Client: Which surface of the target does this binder cover?

Consultant: A largely hydrophobic patch with charged edges, formed by the C-terminal helical region, nearby strands and N-terminus of HypC, a hydrogenase maturation factor from Azotobacter chroococcum. Every structure and binding effect here comes from computation, not experiment.

Client: The target sequence is: MCLAIPVRIEELLDEQSAVACIGGLRKTINVALLDDLKVGDYVILHVGFALQKLDEAEARRTLALLAELGQLAEAEQAAQGDAS

The starting minibinder, 94 residues long, is: HNPYEEIRRRRVKKLFADLLLNTQYYLQTGDEDVKKAIDKHLKELKEYGFGDIADKIRENVEILKKDEDKEEATREALEKFEELVKVLKKRLAQ

Predicted structure:
């Protein structure tokens, strides 16, 4: 079962692709399912696909909870998907 | 300390984190496979002795799934998870 993690959009490449920073690494992700995406937006990332925009405050709170539970690194790895 | 208690604590924390993320995703998308995963995680959490927390999460998800404002529903779910993390950590520390 794959985890979904909030990530911040760093760069818009085209209608289908954006760059996000996940665990300190820049990764190209699929954003084709979203409209009106902007640099700095947070999105829920699942196996390389951005599925939903998320409020910045909610994204930061979710990430803080994952860190508090000791689960942030695992969630970041799962959000990058199988593309290794 | 009891090494089996440490393993249990890690499993409970992982179940809670999975529920946190999957609930947000389910409320936004309605994905029924994710709902099945939530139900499985709640059952497992109950088996570890946290049925009260599991029941609160289940009730919250059921109420919020009916909310037409998906962004507000997600915000309210996150607030509930923040409340429940405090309870969880206190009980795991005992």
């Amino acid at each position: 079962m794959c985890l979904a993690i909030p990530v911040r959009i760093e760069e818009l490449l085209d209608e289908q692709s954006a760059v996000a920073c996940i665990g300190g690494l820049r990764k190209t992700i699929n954003v084709a399912l979203l409209d009106d995406l902007k640099v700095g937006d947070y999105v829920i990332l699942h196996v390389g696909f951005a599925l939903q925009k998320l409020d910045e405050a909610e994204a930061r709170r979710t990430l803080a909870l994952l860190a508090e539970l000791g689960q942030l690194a695992e969630a970041e790895q799962a959000a990058q998907g199988d593309a290794s | 300390h009891n090494p089996y208690e440490e393993i249990r604590r890690r499993r409970v924390k992982k179940l809670f984190a999975d529920l946190l993320l999957n609930t947000q995703y389910y409320l936004q998308t309605g994905d029924e496979d994710v709902k099945k995963a939530i139900d499985k995680h709640l059952k497992e959490l109950k088996e570890y002795g946290f049925g009260d927390i599991a029941d609160k999460i289940r009730e919250n998800v059921e109420i919020l799934k009916k909310d037409e404002d998906k962004e507000e529903a997600t915000r309210e779910a996150l607030e509930k998870f923040e409340e429940l993390v405090k309870v969880l950590k206190k009980r795991l520390a005992q």

How do they meet?

Consultant: Through binder helices 1 and 4. Each variant makes replacements in the incumbent, the best binder so far. I'll mark target residues as such; all others are the binder's.

Client: What do E59→R and V85→K do to the strength of the complex?

Consultant: They probably weaken it, by prediction. E59 in helix 3 has no steady target contact, while V85 in helix 4 rests against target L65. The variant cannot be placed reliably, so the cause is unclear.

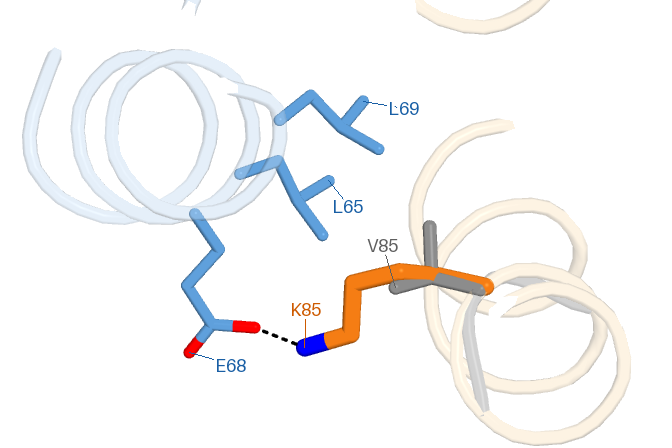
V85→K near target L65, E68 and L69, with the old binder overlaid on the new pose; old side chain gray, new orange, target residues blue. Here and below, any dashes link polar atoms that lie close in one sampled model; only those that persist from model to model count as bonds in the text.

Client: Do D18→A and K89→A weaken the interaction?

Consultant: Yes, the modelled interaction weakens. D18 in helix 1 only grazes target L3, but K89 in helix 4 forms a salt bridge with target E68. Alanine cannot keep that bridge, though with paired replacements and an uncertain pose, neither can be blamed.

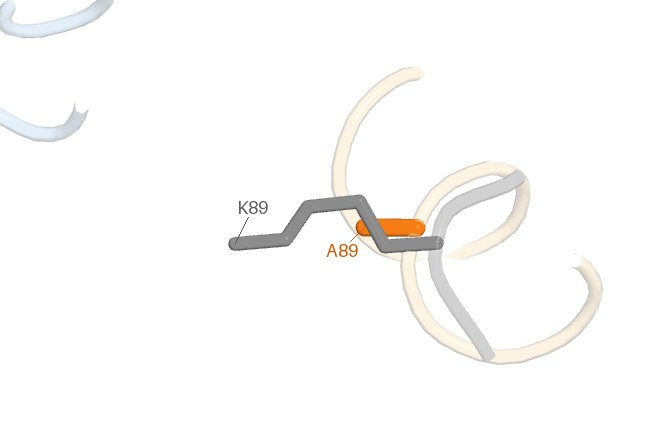
K89→A, with the old binder overlaid on the new pose and no target residue close enough to draw.

Client: Suppose someone swaps in Q24→L and D67→E. Is that an upgrade?

Consultant: No, a predicted downgrade. Q24 in helix 1 hydrogen-bonds to target T62, whereas loop residue D67 has no lasting contact. No dependable pose emerges, but leucine's inability to make that bond is a plausible cost.

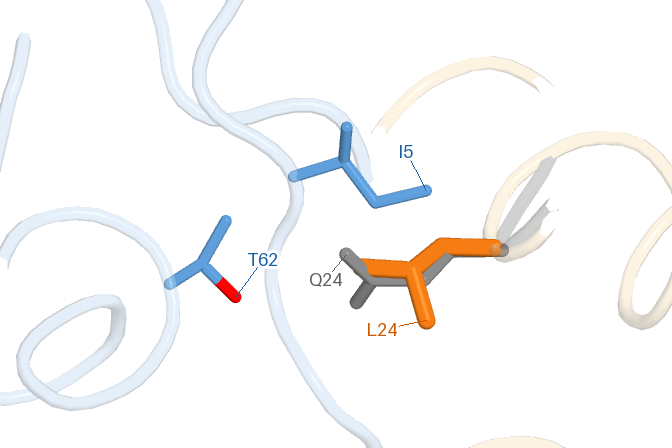
Q24→L near target I5 and T62, with the old binder overlaid on the new pose.

Client: I'd welcome your opinion on whether D18→A with V85→K pushes affinity up or down.

Consultant: Neither direction, the predictions suggest. A18 still just brushes target L3. K85 lies against target L65, E68 and L69 and bridges to that glutamate, but packing elsewhere is lost, including K89's against target E68. A new salt bridge need not bring a net gain, and the starting design stays.

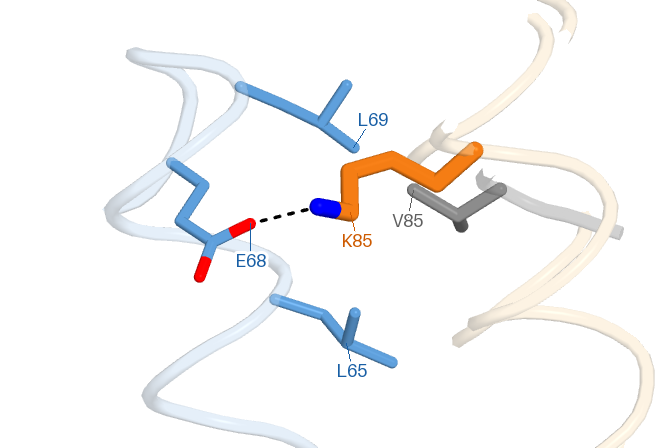
V85→K beside target L65, E68 and L69.

Client: Does D18→A with V85→A hurt binding?

Consultant: No, it is predicted to help, and this becomes the incumbent. A18 now sits against target M1, while A85 scarcely reaches target L65. The previous variant also carries A18, so in that setting alanine beats lysine at 85, perhaps because a small, uncharged group fits better beside the target's leucine. The share due to D18→A is unresolved.

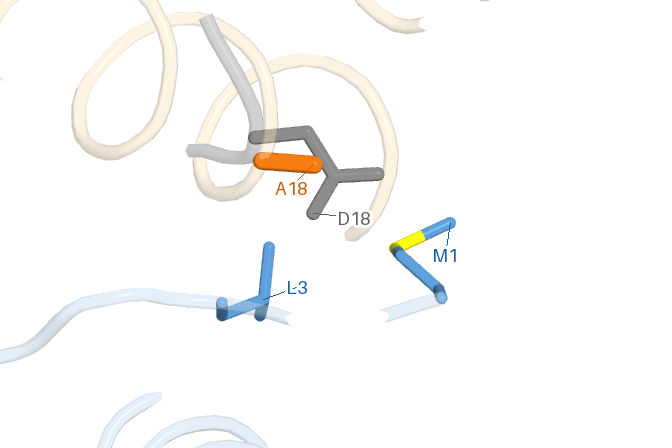
D18→A beside target M1 and L3.

Client: Does K14→E render the binder less effective?

Consultant: Probably so, as modelled. In the incumbent, K14 in helix 1 leans on target M1. E14 meets target Q71 instead and lies close to target E74, so repulsion between negative charges is a likely explanation.

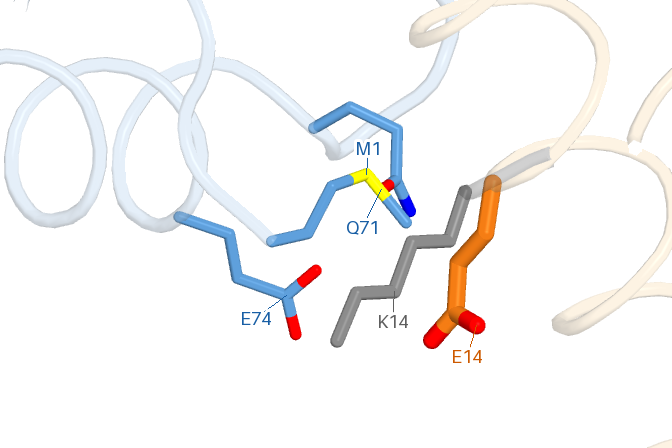
K14→E with target M1, Q71 and E74.

Client: What does Y25→E do to the strength of the complex?

Consultant: It lowers the computed strength. The ring of Y25, in helix 1, covers target A4 and L51; glutamate only skims those residues and target H46. I infer that a negative charge suits this hydrophobic spot poorly.

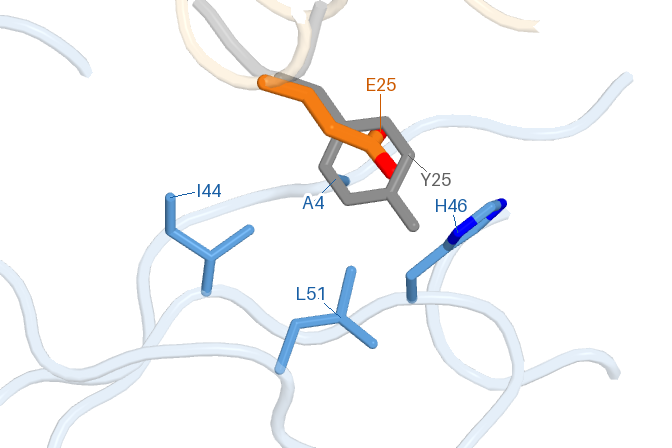
Y25→E among target A4, I44, H46 and L51.

Client: Do N22→L and L78→F weaken the interaction?

Consultant: Yes, the predicted loss is large. N22 in helix 1 lightly touches target C2 and L3, and L78 in helix 4 nestles against target E58 and R61. A rigid ring may fit badly there, but the new pose is unreliable and N22→L could also be responsible.

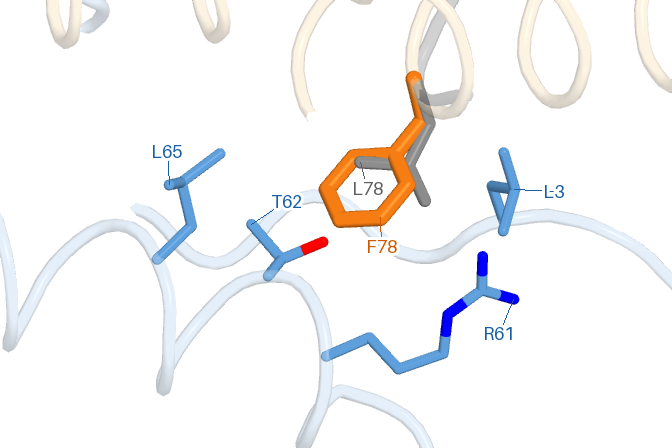
L78→F near target L3, R61, T62 and L65, with the old binder overlaid on the new pose.

Client: Would swapping in Q24→P and F81→M be an upgrade?

Consultant: No, a steep downgrade in the model, with no trustworthy pose. Proline cannot supply Q24's hydrogen bond to target T62 and may distort helix 1. F81 in helix 4 hardly meets target L65, though replacing it could disturb the binder's own packing.

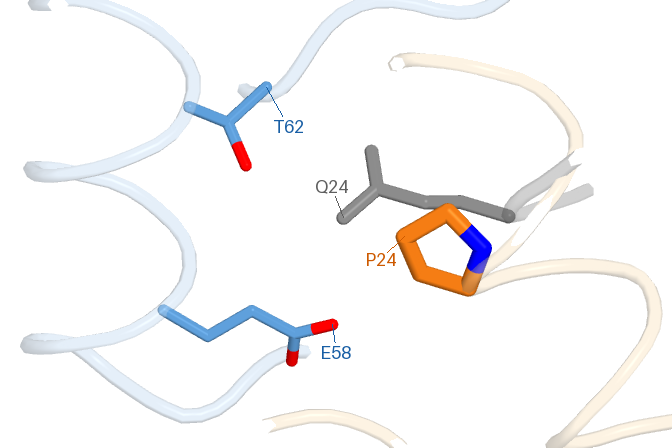
Q24→P beside target E58 and T62.

Client: In your opinion, do A17→L and Y25→M push affinity up or down?

Consultant: Far down, by prediction. A17 in helix 1 sits against target Q71, where leucine may be too bulky, and methionine removes the ring covering target A4 and L51. The new geometry is too uncertain to support either explanation.

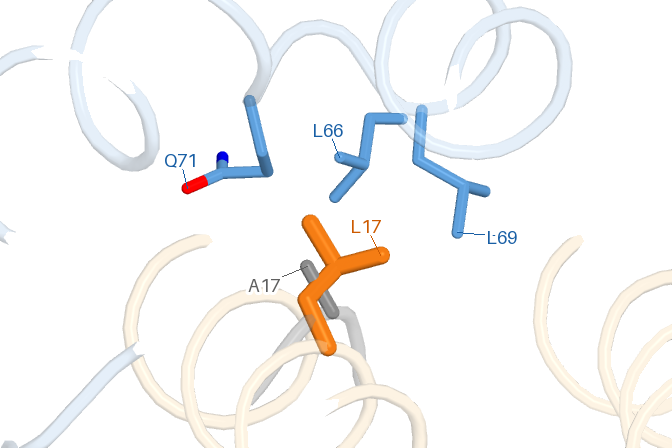
A17→L near target L66, L69 and Q71.

Client: Does H41→R hurt binding?

Consultant: No, predicted binding is essentially unchanged. H41 in helix 2 rests on target M1, while arginine merely grazes target M1 and L3. N22 gains a hydrogen bond to the backbone of target C2 as Q28 loses one to target Q52, so the changes may cancel.

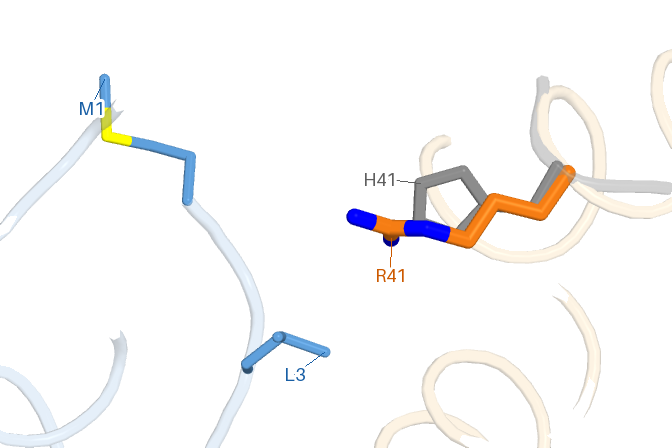
H41→R beside target M1 and L3.

Client: Do E71→H and E79→Y render the binder less effective?

Consultant: No, about equally effective in the model. Both lie in helix 4. Position 71 trades a faint touch on target E58 for packing against target Q52, while tyrosine at 79, like glutamate, scarcely engages target R61. Neither is kept.

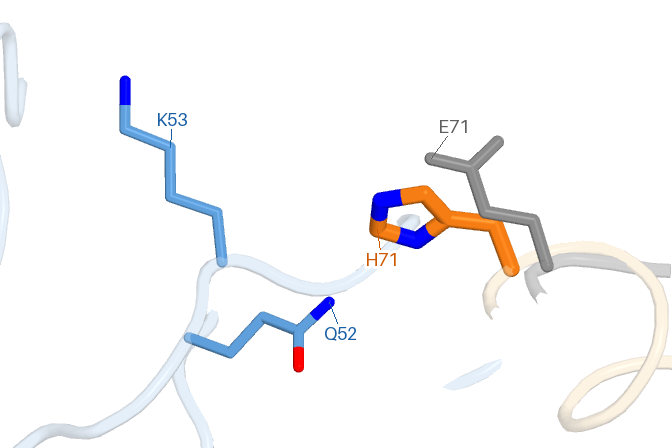
E71→H near target Q52 and K53.

Client: What do A18→V and L78→S do to the complex?

Consultant: They are predicted to weaken it greatly, leaving its arrangement uncertain. Small, polar serine probably cannot match leucine's packing against target E58 and R61. However, valine is bulkier than alanine beside target M1 and less suited to a helix, so either could matter.

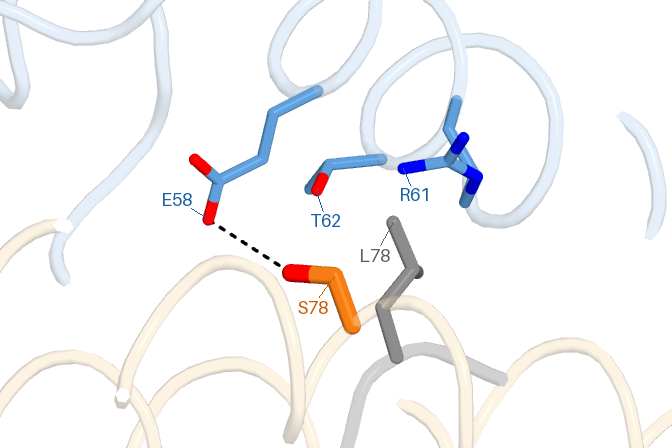
L78→S with target E58, R61 and T62.

Client: Do Y25→N and K89→N weaken the interaction?

Consultant: No, the computed interaction is essentially unaffected. N25 keeps only slight contact with target A4 and L51, and N89 gives up the bridge to target E68. A new bridge from K14 to target E74 may compensate. Apparently neither original side chain is indispensable, but the incumbent stays.

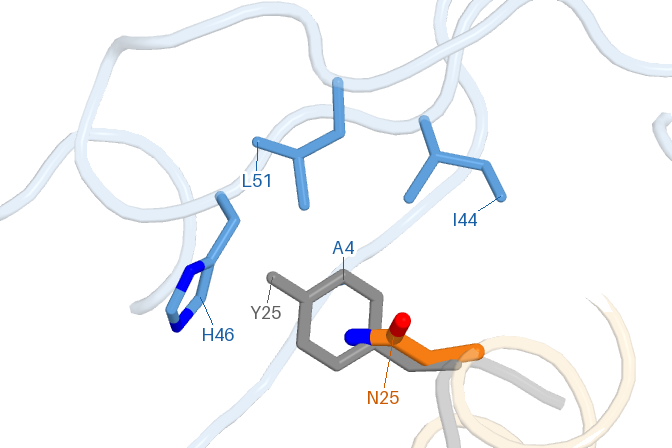
Y25→N among target A4, I44, H46 and L51.

Client: Suppose someone swaps in K13→L. Is that an upgrade?

Consultant: Yes, a slight predicted upgrade, giving a new incumbent. Both side chains reach from helix 1 to target L69 and Q71, but uncharged leucine may better suit the target's leucine. K14 also gains a bridge to target E74, while A18 loses its packing with target M1.

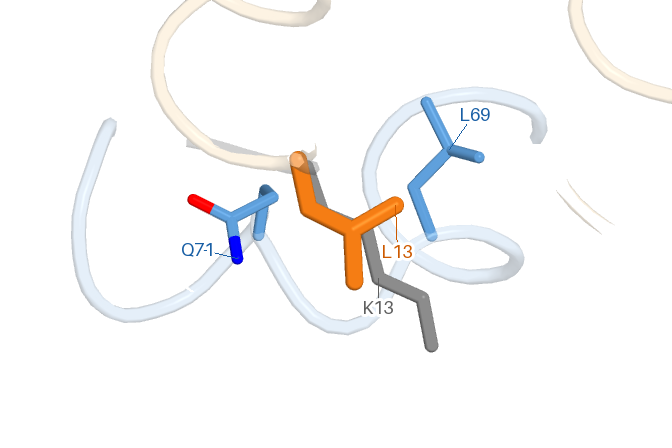
K13→L beside target L69 and Q71.

Client: Would you say K14→Q and T74→V push affinity up or down?

Consultant: Neither, as computed, so they are dropped. Q14 exchanges the salt bridge to target E74 for a hydrogen bond and also meets target Q71, suggesting a neutral polar group suffices. Position 74 in binder helix 4 only brushes target E58 either way.

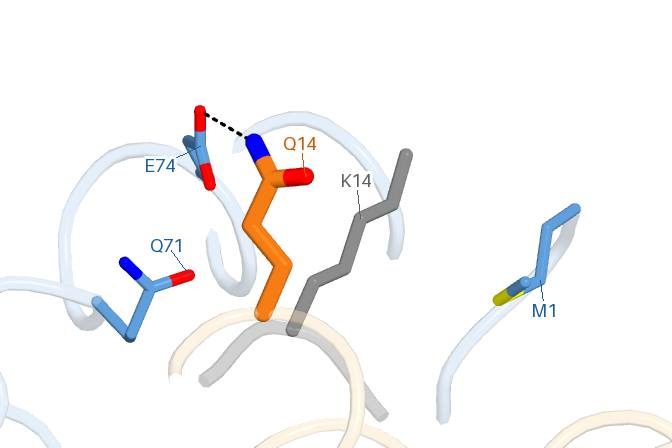
K14→Q with target M1, Q71 and E74.

Client: Do A37→D and E79→D hurt binding?

Consultant: No, they improve predicted binding, and both join the incumbent. D79 forms a salt bridge with target R61, which E79 hardly touches; perhaps the shorter side chain positions its charge better. Position 37 in helix 2 has no steady contact before or after. The bridge is a tempting explanation, but no variant isolates it.

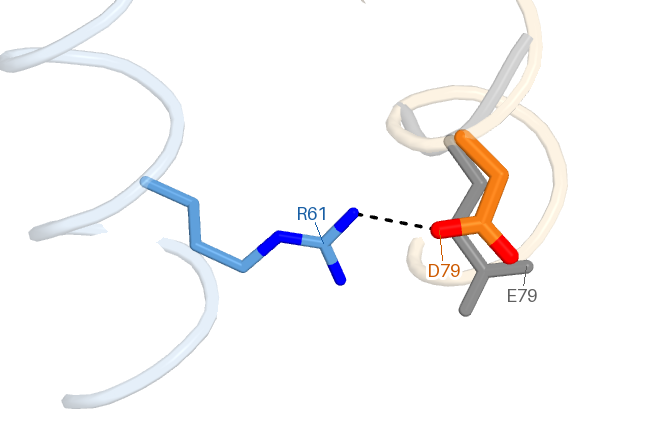
E79→D beside target R61.

Client: Which design comes out best overall?

Consultant: The one carrying K13→L, D18→A, A37→D, E79→D and V85→A. It is predicted to bind far better than the start, with moderate confidence in its interface. Its sequence is: HNPYEEIRRRRVLKLFAALLLNTQYYLQTGDEDVKKDIDKHLKELKEYGFGDIADKIRENVEILKKDEDKEEATREALDKFEELAKVLKKRLAQ

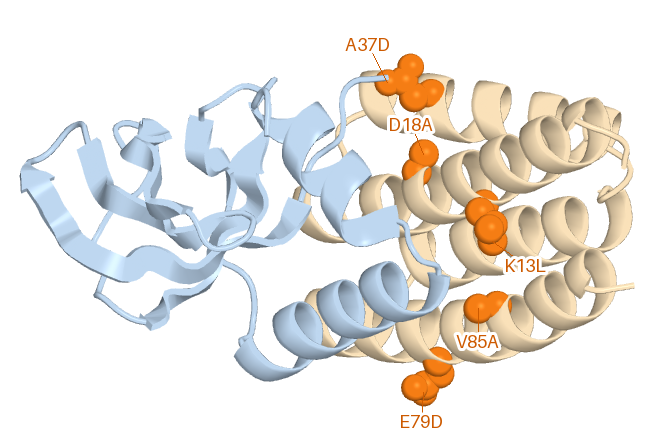
The final complex, target pale blue and binder pale orange, with side chains that differ from the start as orange spheres.

Client: So what does this target want from a binder?

Consultant: The predictions favor a hydrophobic face on helix 1. F16, L20 and L21 together cover target L3, L65, L66 and L69, while L13 and A17 meet target Q71 and small A18 meets target M1. Q24 supplies a hydrogen bond to target T62. Position 25 suits an uncharged residue by target A4 and L51, and position 14 suits lysine or glutamine near target E74.

On helix 4, they favor leucine at 78 against target E58, R61 and T62, acidic D79 and E82 pairing with target R61, and alanine over lysine at 85. K89's bridge to target E68 appears negotiable.

They disfavor glutamate at 25 and probably at 14. On the less direct evidence of paired replacements, they also argue against leucine or proline at 24, extra bulk at 17 or 18, and phenylalanine or serine at 78.